The starting design was an antibody Fv set against an HTH hxlR-type domain-containing protein from Pseudomonadota.

Target: MPCAADRLLRKLWGQWKTHVIYVLGEQQACRFGVLRRRIAGISPKVLTTRLRELEADGLVWREQENSIPPKVTYGLTKAGRAVHAVLKDIEQIDL

Starting design: VH: EVQLVQSGAEVKKPGASVKVSCKASGYTNDNNDWYWVRQAPGQGLEWIGEIIQALGITNFNEKFKSRATLTVDTSTSTAYLELSSLRSEDTAVYYCARDDVNYYWGQGTLVTVSS VL: DIQMTQSPSSLSASVGDRVTITCKASQNVKNYLAWFQQKPGKAPKGLIYSATILRSGVPSRFSGSGSGTDFTLTISSLQPEDFATYYCQQSYRLPDTFGQGTKVEIK

Predicted starting complex, target first:
Amino acid sequence: MPCAADRLLRKLWGQWKTHVIYVLGEQQACRFGVLRRRIAGISPKVLTTRLRELEADGLVWREQENSIPPKVTYGLTKAGRAVHAVLKDIEQIDL
Amino acid sequence: EVQLVQSGAEVKKPGASVKVSCKASGYTNDNNDWYWVRQAPGQGLEWIGEIIQALGITNFNEKFKSRATLTVDTSTSTAYLELSSLRSEDTAVYYCARDDVNYYWGQGTLVTVSS
Amino acid sequence: DIQMTQSPSSLSASVGDRVTITCKASQNVKNYLAWFQQKPGKAPKGLIYSATILRSGVPSRFSGSGSGTDFTLTISSLQPEDFATYYCQQSYRLPDTFGQGTKVEIK
């Protein structure tokens, strides 16, 4: 049976997911365009897909405001914040 | 649209336990969190604890940690708060809530503890 | 624990008034601050999360501002349905904590 760490790592599979979590952890919440600008090389289609996956896994929340044009904001759930803290610890490892 | 429906009011004696249920209906995400909050008569809101579903983690306010149990039955989308060793100061309305952003609240469950 | 202090504890206002409620955290909570409205005998209702993000379905007369330790809820033109008690809540550090509440009453 996969351990808890393996289950978490599976939620983070996919290019750009850890980048999205990192940006949202540092920015606390931001619009789609800000995310795209902060993650060099990501296409809008891929970013959309990664955000949907992270939302389904309970790591990211999404709010669309009733305005014209609609404003969509993303941020980390409490689970996503815990993952962000682990990613920051991983970044400290000098390999 | 998510609705949270809680179990009915309870009257308990000091030293007893109570188990409050909270059933979610409508579109829900099993990875969303559950929160429990209480409000004593005429007083403000007090956070009891949470279940972070995506990580399988339960966190408690230290005040309740020795007496509270939080569980979820994912097959019925129902969360439970069990509070043991009840005291008169535990008399309050107990609320469940879901989702950090769209913070849906149950209607509340009055628990009265009296001798 | 992070203490949340609201000011004022109560206020009286008339329909159409601009109402401002402040919430001060004892430590930096970044933007992990929410505002709730509660009417007597009812469950709280979320208004604002992440300090400034208006929850879907909440009237635009409500706005939130601030970050770090000092936060403000503003009602630009008070309506009859806005007479209630308002709470702030931080969710940055465990345990989550609420302000003591601000009761907005009809003048």
């Amino acid at each position: 049976m996969p351990c808890a760490a393996d289950r978490l790592l599976r939620k983070l599979w996919g290019q750009w997911k850890t980048h999205v979590i990192y940006v949202l952890g540092e920015q606390q919440a931001c619009r789609f365009g800000v995310l795209r600008r902060r993650i060099a090389g990501i296409s809008p289609k891929v970013l959309t897909t990664r955000l949907r996956e992270l939302e389904a896994d309970g790591l990211v929340w999404r709010e669309q405001e009733n305005s014209i044009p609609p404003k969509v904001t993303y941020g980390l759930t409490k689970a996503g914040r815990a993952v962000h803290a682990v990613l920051k610890d991983i970044e400290q490892i000098d390999l | 649209e998510v609705q949270l429906v809680q179990s009915g009011a309870e009257v308990k004696k000091p030293g007893a336990s109570v188990k409050v249920s909270c059933k979610a209906s409508g579109y829900t995400n099993d990875n969303n969190d559950w929160y429990w909050v209480r409000q004593a008569p005429g007083q403000g809101l007090e956070w009891i604890g949470e279940i972070i579903q995506a990580l399988g983690i339960t966190n408690f306010n230290e005040k309740f940690k020795s007496r509270a149990t939080l569980t979820v039955d994912t097959s019925t989308s129902t969360a439970y708060l069990e509070l043991s060793s009840l005291r008169s100061e535990d008399t309050a309305v107990y609320y469940c809530a879901r989702d950090d952003v769209n913070y849906y609240w149950g209607q509340g469950t009055l628990v009265t503890v009296s001798s | 624990d992070i203490q949340m202090t609201q000011s004022p504890s109560s206020l009286s206002a008339s329909v159409g008034d601009r109402v401002t409620i402040t919430c001060k955290a004892s430590q930096n909570v970044k933007n992990y601050l929410a505002w709730f409205q509660q009417k007597p005998g009812k469950a709280p209702k979320g208004l604002i999360y992440s300090a400034t993000i208006l929850r879907s379905g909440v009237p635009s007369r409500f706005s939130g501002s601030g970050s770090g330790t000092d936060f403000t809820l503003t009602i630009s033109s008070l309506q009859p349905e806005d007479f209630a008690t308002y709470y702030c809540q931080q969710s940055y550090r465990l345990p989550d904590t609420f302000g003591q509440g601000t009761k907005v009453e009809i003048k």

Numbering is sequential along each chain. The heavy-chain loops lay over target E55 to G58, K78 and A79, while the light-chain loops reached Q28, W61, E63 and R81. Every structure and outcome here was computed and would still need testing at the bench.

## Mutant 1

Heavy-chain G to R at position 56 (CDR-H2) came with D to A at 100 (CDR-H3). G56 had no steady contact, and D100 hydrogen-bonded to the backbone of target K78. Predicted binding grew stronger, and this became the reference. R56 lay against target R7 despite their like charges, and A100 against T77. Added packing may have outweighed the lost bond.

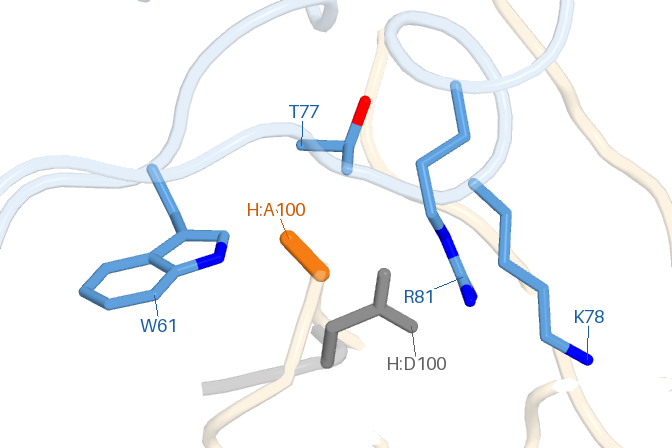
Heavy-chain D100A (old side chain gray, new orange) with target W61, T77, K78 and R81 (blue). Each close-up shows one of several predicted models, with close polar atoms joined by dashes; only those that persist from model to model count as bonds in the text.

## Mutant 2

The heavy-chain substitutions were N to R at 31 and L to F at 55. N31 bonded to the target's A56 backbone and touched D57; L55 rested on A79. Relative to the reference, the modelled interaction was much weaker. R31 added a salt bridge to target D57 but sat near positive K11. F55 spread across target L8, K11, L59, A79 and V83, while heavy-chain A54 and R56 lost their packing, suggesting a displaced loop.

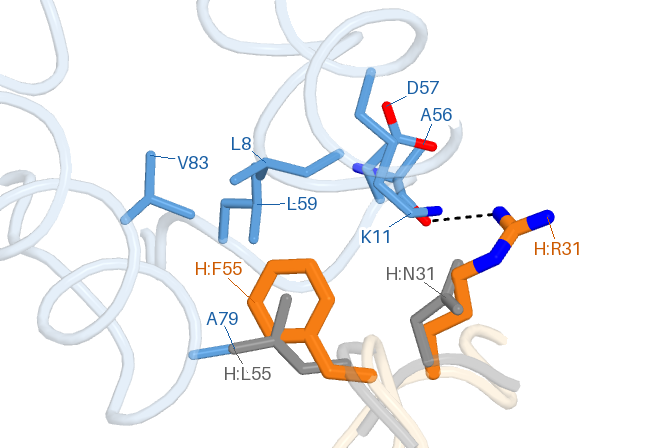
Heavy-chain L55F and N31R with target L8, K11, A56, D57, L59, A79 and V83.

## Mutant 3

In light-chain CDR-L2, I went to L at 53 and L to Y at 54. I53 contacted target W61, E63 and T73; L54 grazed E63. Predicted binding was on par with the reference, which stayed. L53 made only glancing contacts, Y54 none that held, and light-chain S56 lost its bond to target E63, apparently at little cost.

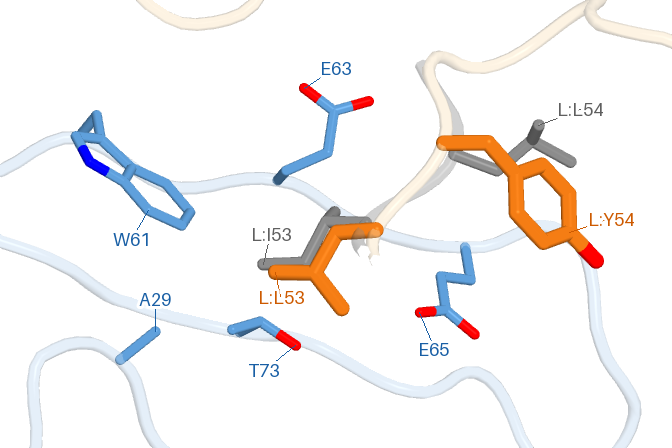
Light-chain I53L and L54Y with target A29, W61, E63, E65 and T73.

## Mutant 4

Light-chain K to R at 30 came with S to T at 56. K30 leaned on target Q28, and S56 made a backbone hydrogen bond with E63. The pair was predicted to be very unfavorable. Neither new residue held a contact. Since mutant 3 shed the same E63 bond cheaply, position 30 is a suspect, though unproven.

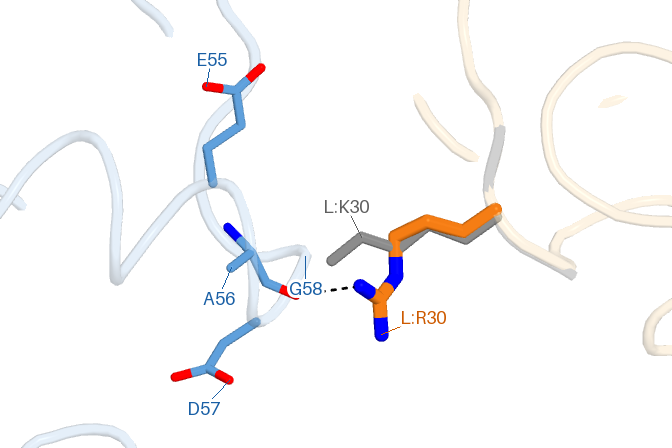
Light-chain K30R with target E55, A56, D57 and G58, the old binder overlaid on the new pose.

## Mutant 5

Heavy-chain I to L at 52 and A to Y at 54 joined light-chain Y to S at 49 and I to T at 53. The heavy-chain pair touched target A79 and G58; the light-chain pair covered W61 and E63. Computed binding fell sharply, with no reliable pose. Tyrosine may have been too large against target G58, while the smaller light-chain residues offered less hydrophobic surface.

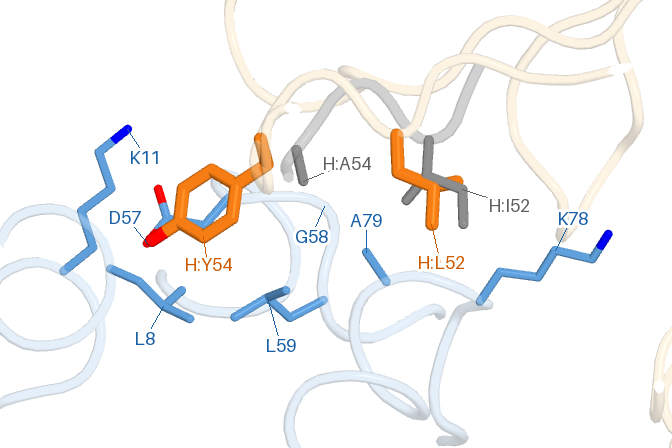
Heavy-chain A54Y and I52L with target L8, K11, D57, G58, L59, K78 and A79.

## Mutant 6

Heavy-chain N to T at 31 came with light-chain D to Y at 96. N31 bonded to the target's A56 backbone, and D96 formed a salt bridge with K78. The predicted interaction was far weaker, and the Fv could not be placed confidently. Tyrosine cannot supply that salt bridge, and threonine may not reach the backbone.

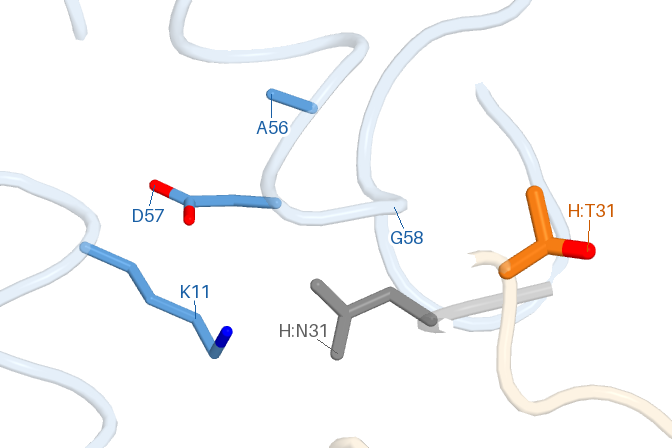
Heavy-chain N31T, overlaid on the earlier pose, with target K11, A56, D57 and G58.

## Mutant 7

Heavy-chain D to W at 33 and Y to E at 35 joined light-chain Y to W at 32 and Y to E at 92. The heavy-chain pair grazed target K78; Y32 rested on R81, which Y92 brushed. The mutant was expected to bind far more loosely and had no dependable pose. Two tryptophans may have crowded the site.

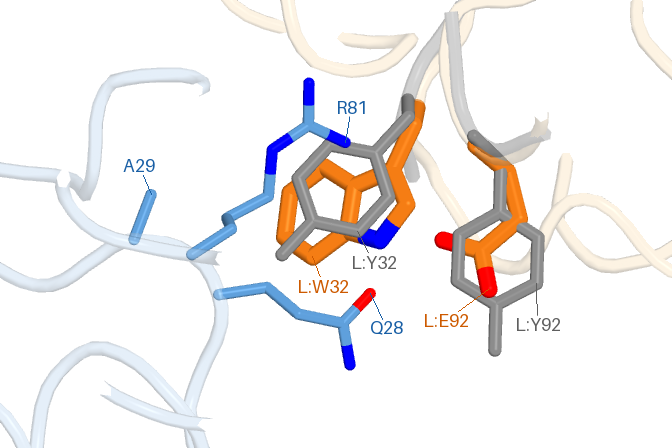
Light-chain Y32W and Y92E, overlaid on the earlier pose, with target Q28, A29 and R81.

## Mutant 8

Heavy-chain E to D at 50 came with light-chain Y to S at 92. E50 packed and salt-bridged with target K78; Y92 brushed R81. The substitutions were roughly neutral for predicted binding and were not kept. D50 retained the bridge and S92 still brushed target R81, so charge seemed to matter more than length at 50.

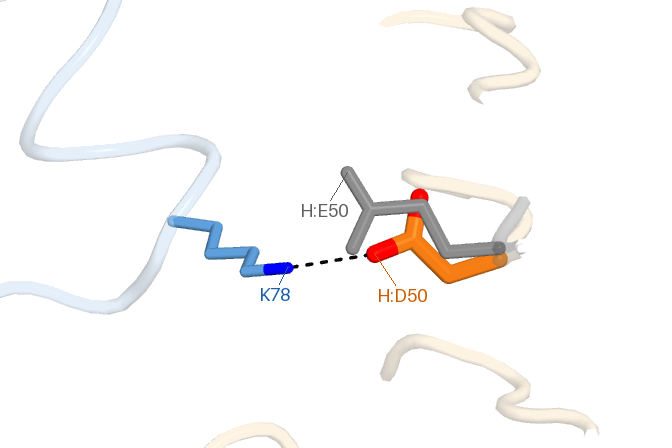
Heavy-chain E50D with target K78.

## Mutant 9

Heavy-chain E to R at 50 and I to L at 52 joined light-chain Y to W at 49 and D to L at 96. E50 and D96 both paired with target K78, I52 touched A79, and Y49 lay on W61 and E63. Predicted binding shrank drastically, leaving no trustworthy pose. Removing both acids and putting a positive charge near target K78 was a plausible cause.

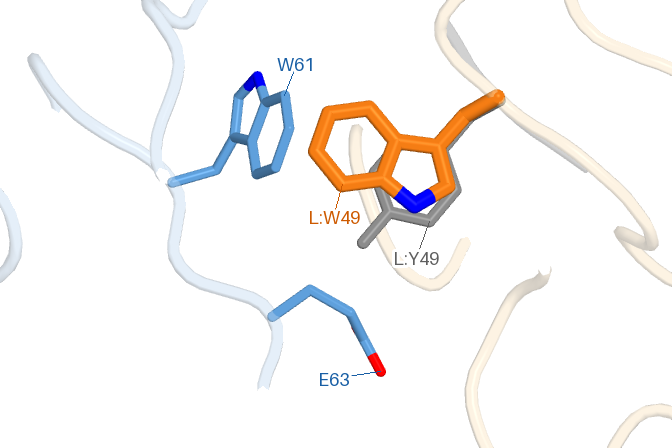
Light-chain Y49W, overlaid on the earlier pose, with target W61 and E63.

## Mutant 10

Light-chain N went to R at 31 and S to D at 50. N31 touched and bonded to target Q28; S50 grazed W61. The modelled interaction was about as strong as the reference's, which stayed. R31 kept the packing without the bond, and D50 settled against target W61, perhaps an even trade.

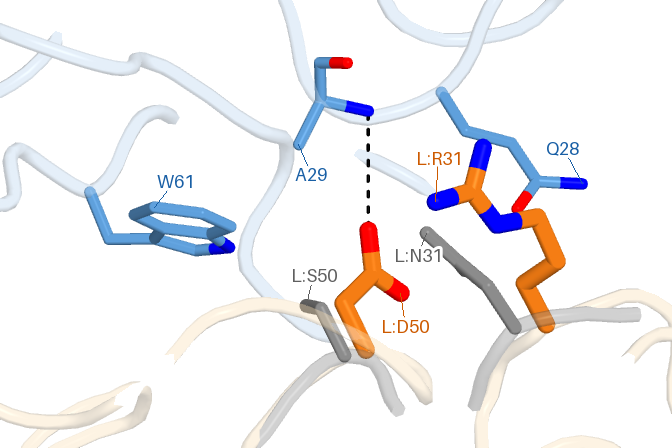
Light-chain N31R and S50D with target Q28, A29 and W61.

## Mutant 11

Heavy-chain L to P at 55 came with light-chain S to L at 56. L55 rested on target A79, and S56 bonded to E63. Binding was predicted to be much looser, and the pose was uncertain. Proline restricts the backbone and may have distorted CDR-H2.

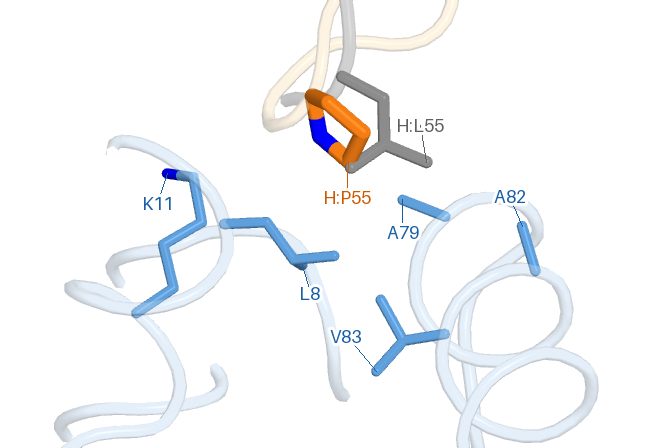
Heavy-chain L55P, overlaid on the earlier pose, with target L8, K11, A79, A82 and V83.

## Mutant 12

In heavy-chain CDR-H3, V went to N at 101 and Y to R at 103. V101 lay on target W61; Y103 had no steady contact. The pair was favorable for predicted binding and became the reference. N101 only skimmed target W61, but R103 bonded to the R62 backbone and salt-bridged with E63, the likelier source of the gain.

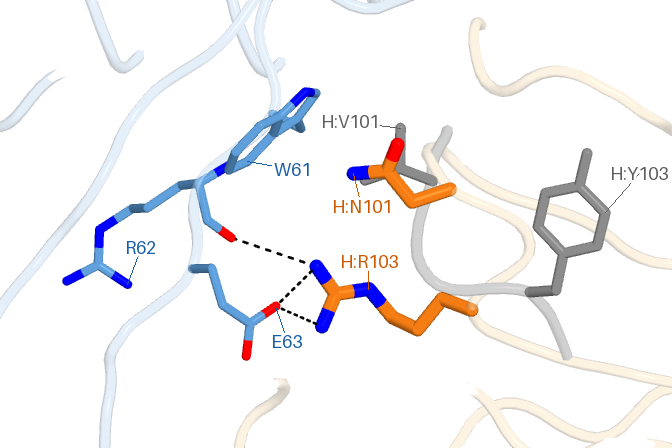
Heavy-chain V101N and Y103R with target W61, R62 and E63.

## Mutant 13

Heavy-chain D to N at 33 joined light-chain Y to V at 49, I to R at 53 and S to G at 91. D33 grazed target K78, Y49 covered W61 and bonded to E63, I53 touched T73, and the S91 backbone bonded to R81. Computed binding dropped steeply. R53 gained a salt bridge to target E65 and G91 kept its bond, but V49 only skimmed E63 and light-chain S56 lost its bond. Losing the aromatic ring may have hurt most.

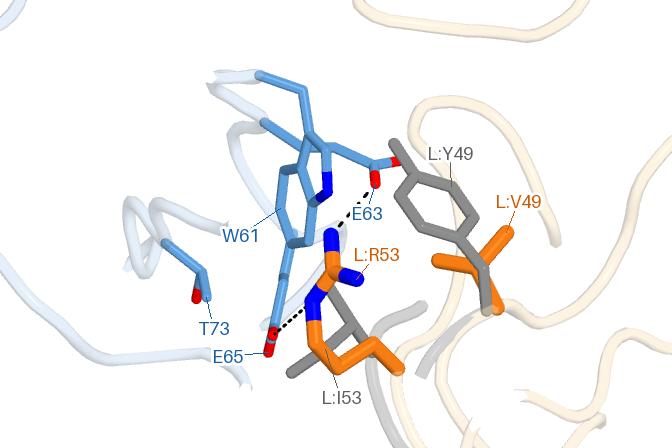
Light-chain I53R and Y49V with target W61, E63, E65 and T73.

## Mutant 14

Heavy-chain Y to T at 35 and L to F at 55 joined light-chain S to A at 50 and R to Y at 55. The heavy-chain pair rested on target K78 and A79; S50 grazed A29 and W61, and R55 grazed E63. The predicted interaction was much weaker than the reference's. T35 bonded to target K78 and A50 to Q28, but Y55 held nothing. F55 again spread widely while heavy-chain R56 left target R7, hinting at the same displacement.

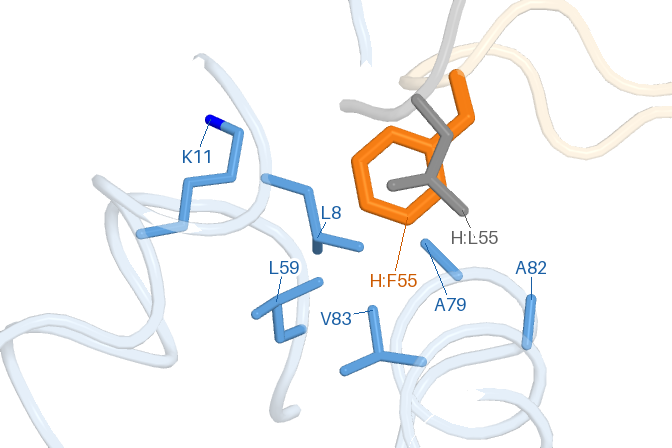
Heavy-chain L55F with target L8, K11, L59, A79, A82 and V83.

## Mutant 15

Heavy-chain I to L at 52 and Q to V at 53 joined light-chain I to L at 53 and Y to N at 92. I52 touched target K78 and A79, Q53 nothing steadily, I53 touched T73, and Y92 brushed R81. The mutant was predicted to bind more tightly and became the reference.

Light-chain L53 added packing on target E65, while the other three changed little locally. Light-chain L54 gained packing and a backbone-to-backbone bond with target N66, and R55 a salt bridge to E63, as Y49 and S56 lost their E63 bonds. CDR-L2 apparently settled differently, though no substitution can be credited alone.

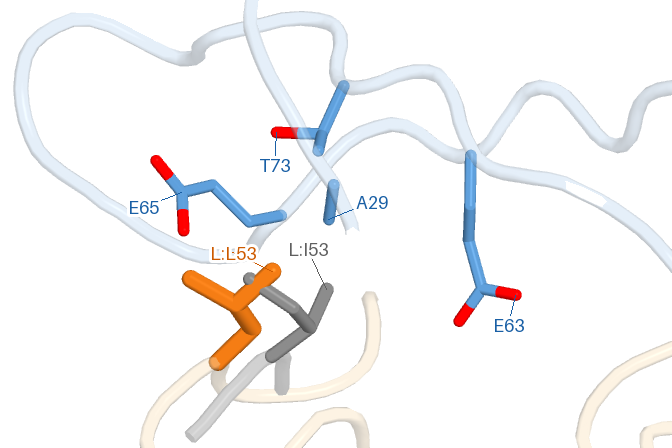
Light-chain I53L with target A29, E63, E65 and T73.

## Mutant 16

The heavy-chain substitutions were N to H at 29, D to N at 33, Y to G at 35 and L to F at 55. N29 bonded to the target's E55 and A56 backbone, D33 and Y35 met K78, and L55 covered A79 and V83. The set was unfavorable for predicted binding. H29 touched target E55 without those bonds, N33 and G35 held nothing, and F55 again coincided with heavy-chain R56 losing its packing. Any of these losses could have contributed.

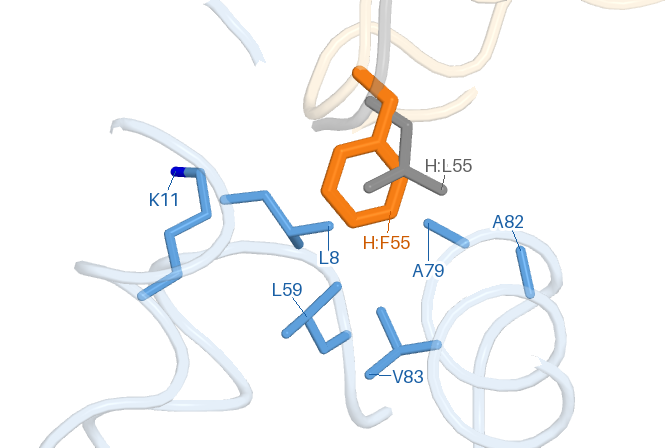
Heavy-chain L55F with target L8, K11, L59, A79, A82 and V83.

## Mutant 17

Light-chain Y went to L at 32 and R to N at 55. Y32 spanned target Q28 and R81; R55 paired with E63. Predicted binding shrank. L32 reached only target R81, N55 made no steady contact, and the neighboring loop residues let go of T73 and N66. The salt bridge may have been anchoring CDR-L2.

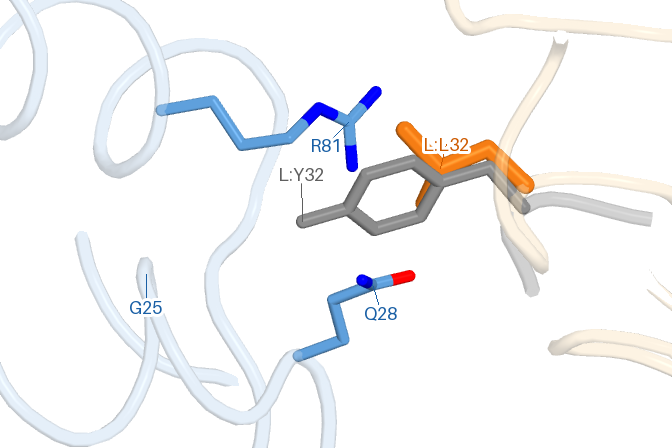
Light-chain Y32L with target G25, Q28 and R81.

## Mutant 18

Light-chain N went to K at 31 and S to D at 91. N31 touched target Q28, and the S91 backbone bonded to R81. The modelled interaction was about unchanged, so the reference stayed. K31 bonded to target Q28, and D91 added a salt bridge to R81 and packing on K78. The contacts do not explain the lack of gain.

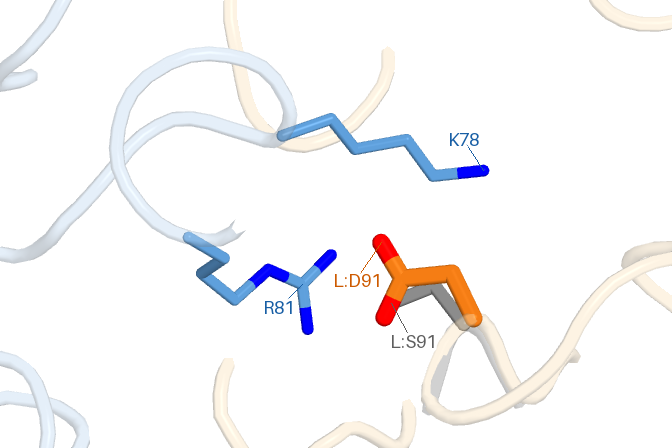
Light-chain S91D with target K78 and R81.

## The final design

Mutant 15 was the best overall, with a confidently modelled interface and far better predicted binding than the start. It carried heavy-chain I52L, Q53V, G56R, D100A, V101N and Y103R, plus light-chain I53L and Y92N.

Final design: VH: EVQLVQSGAEVKKPGASVKVSCKASGYTNDNNDWYWVRQAPGQGLEWIGEILVALRITNFNEKFKSRATLTVDTSTSTAYLELSSLRSEDTAVYYCARDANNRYWGQGTLVTVSS VL: DIQMTQSPSSLSASVGDRVTITCKASQNVKNYLAWFQQKPGKAPKGLIYSATLLRSGVPSRFSGSGSGTDFTLTISSLQPEDFATYYCQQSNRLPDTFGQGTKVEIK

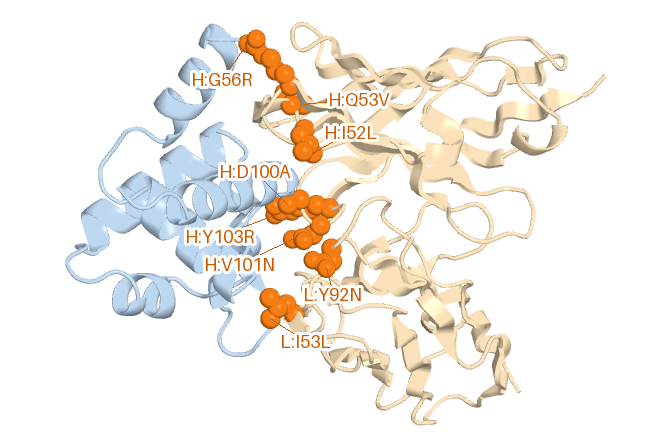
The final complex, with the target pale blue, the binder pale orange and substituted side chains as orange spheres.

## What this target wants

The predictions favored acids at heavy-chain 50 (E or D) and light-chain 96 around target K78, and asparagines at heavy-chain 29 and 31 along the E55 and A56 backbone. Near target G58, A79 and V83 they favored modest hydrophobic residues: heavy-chain L52, A54 and L55. Light-chain K30 and Y32 covered target Q28, Y32 also met R81, and Y49 covered W61 and E63.

Arginine suited target E63, first from heavy-chain 103 and, in the final model, from light-chain 55, with light-chain L53 and L54 reaching E65, T73 and N66. Light-chain 31, 91 and 92 looked tolerant.

The predictions argued against removing the acids near target K78, replacing light-chain Y32 or Y49, and putting phenylalanine or proline at heavy-chain 55. All of these came alongside other substitutions, so the individual effects remain inferences.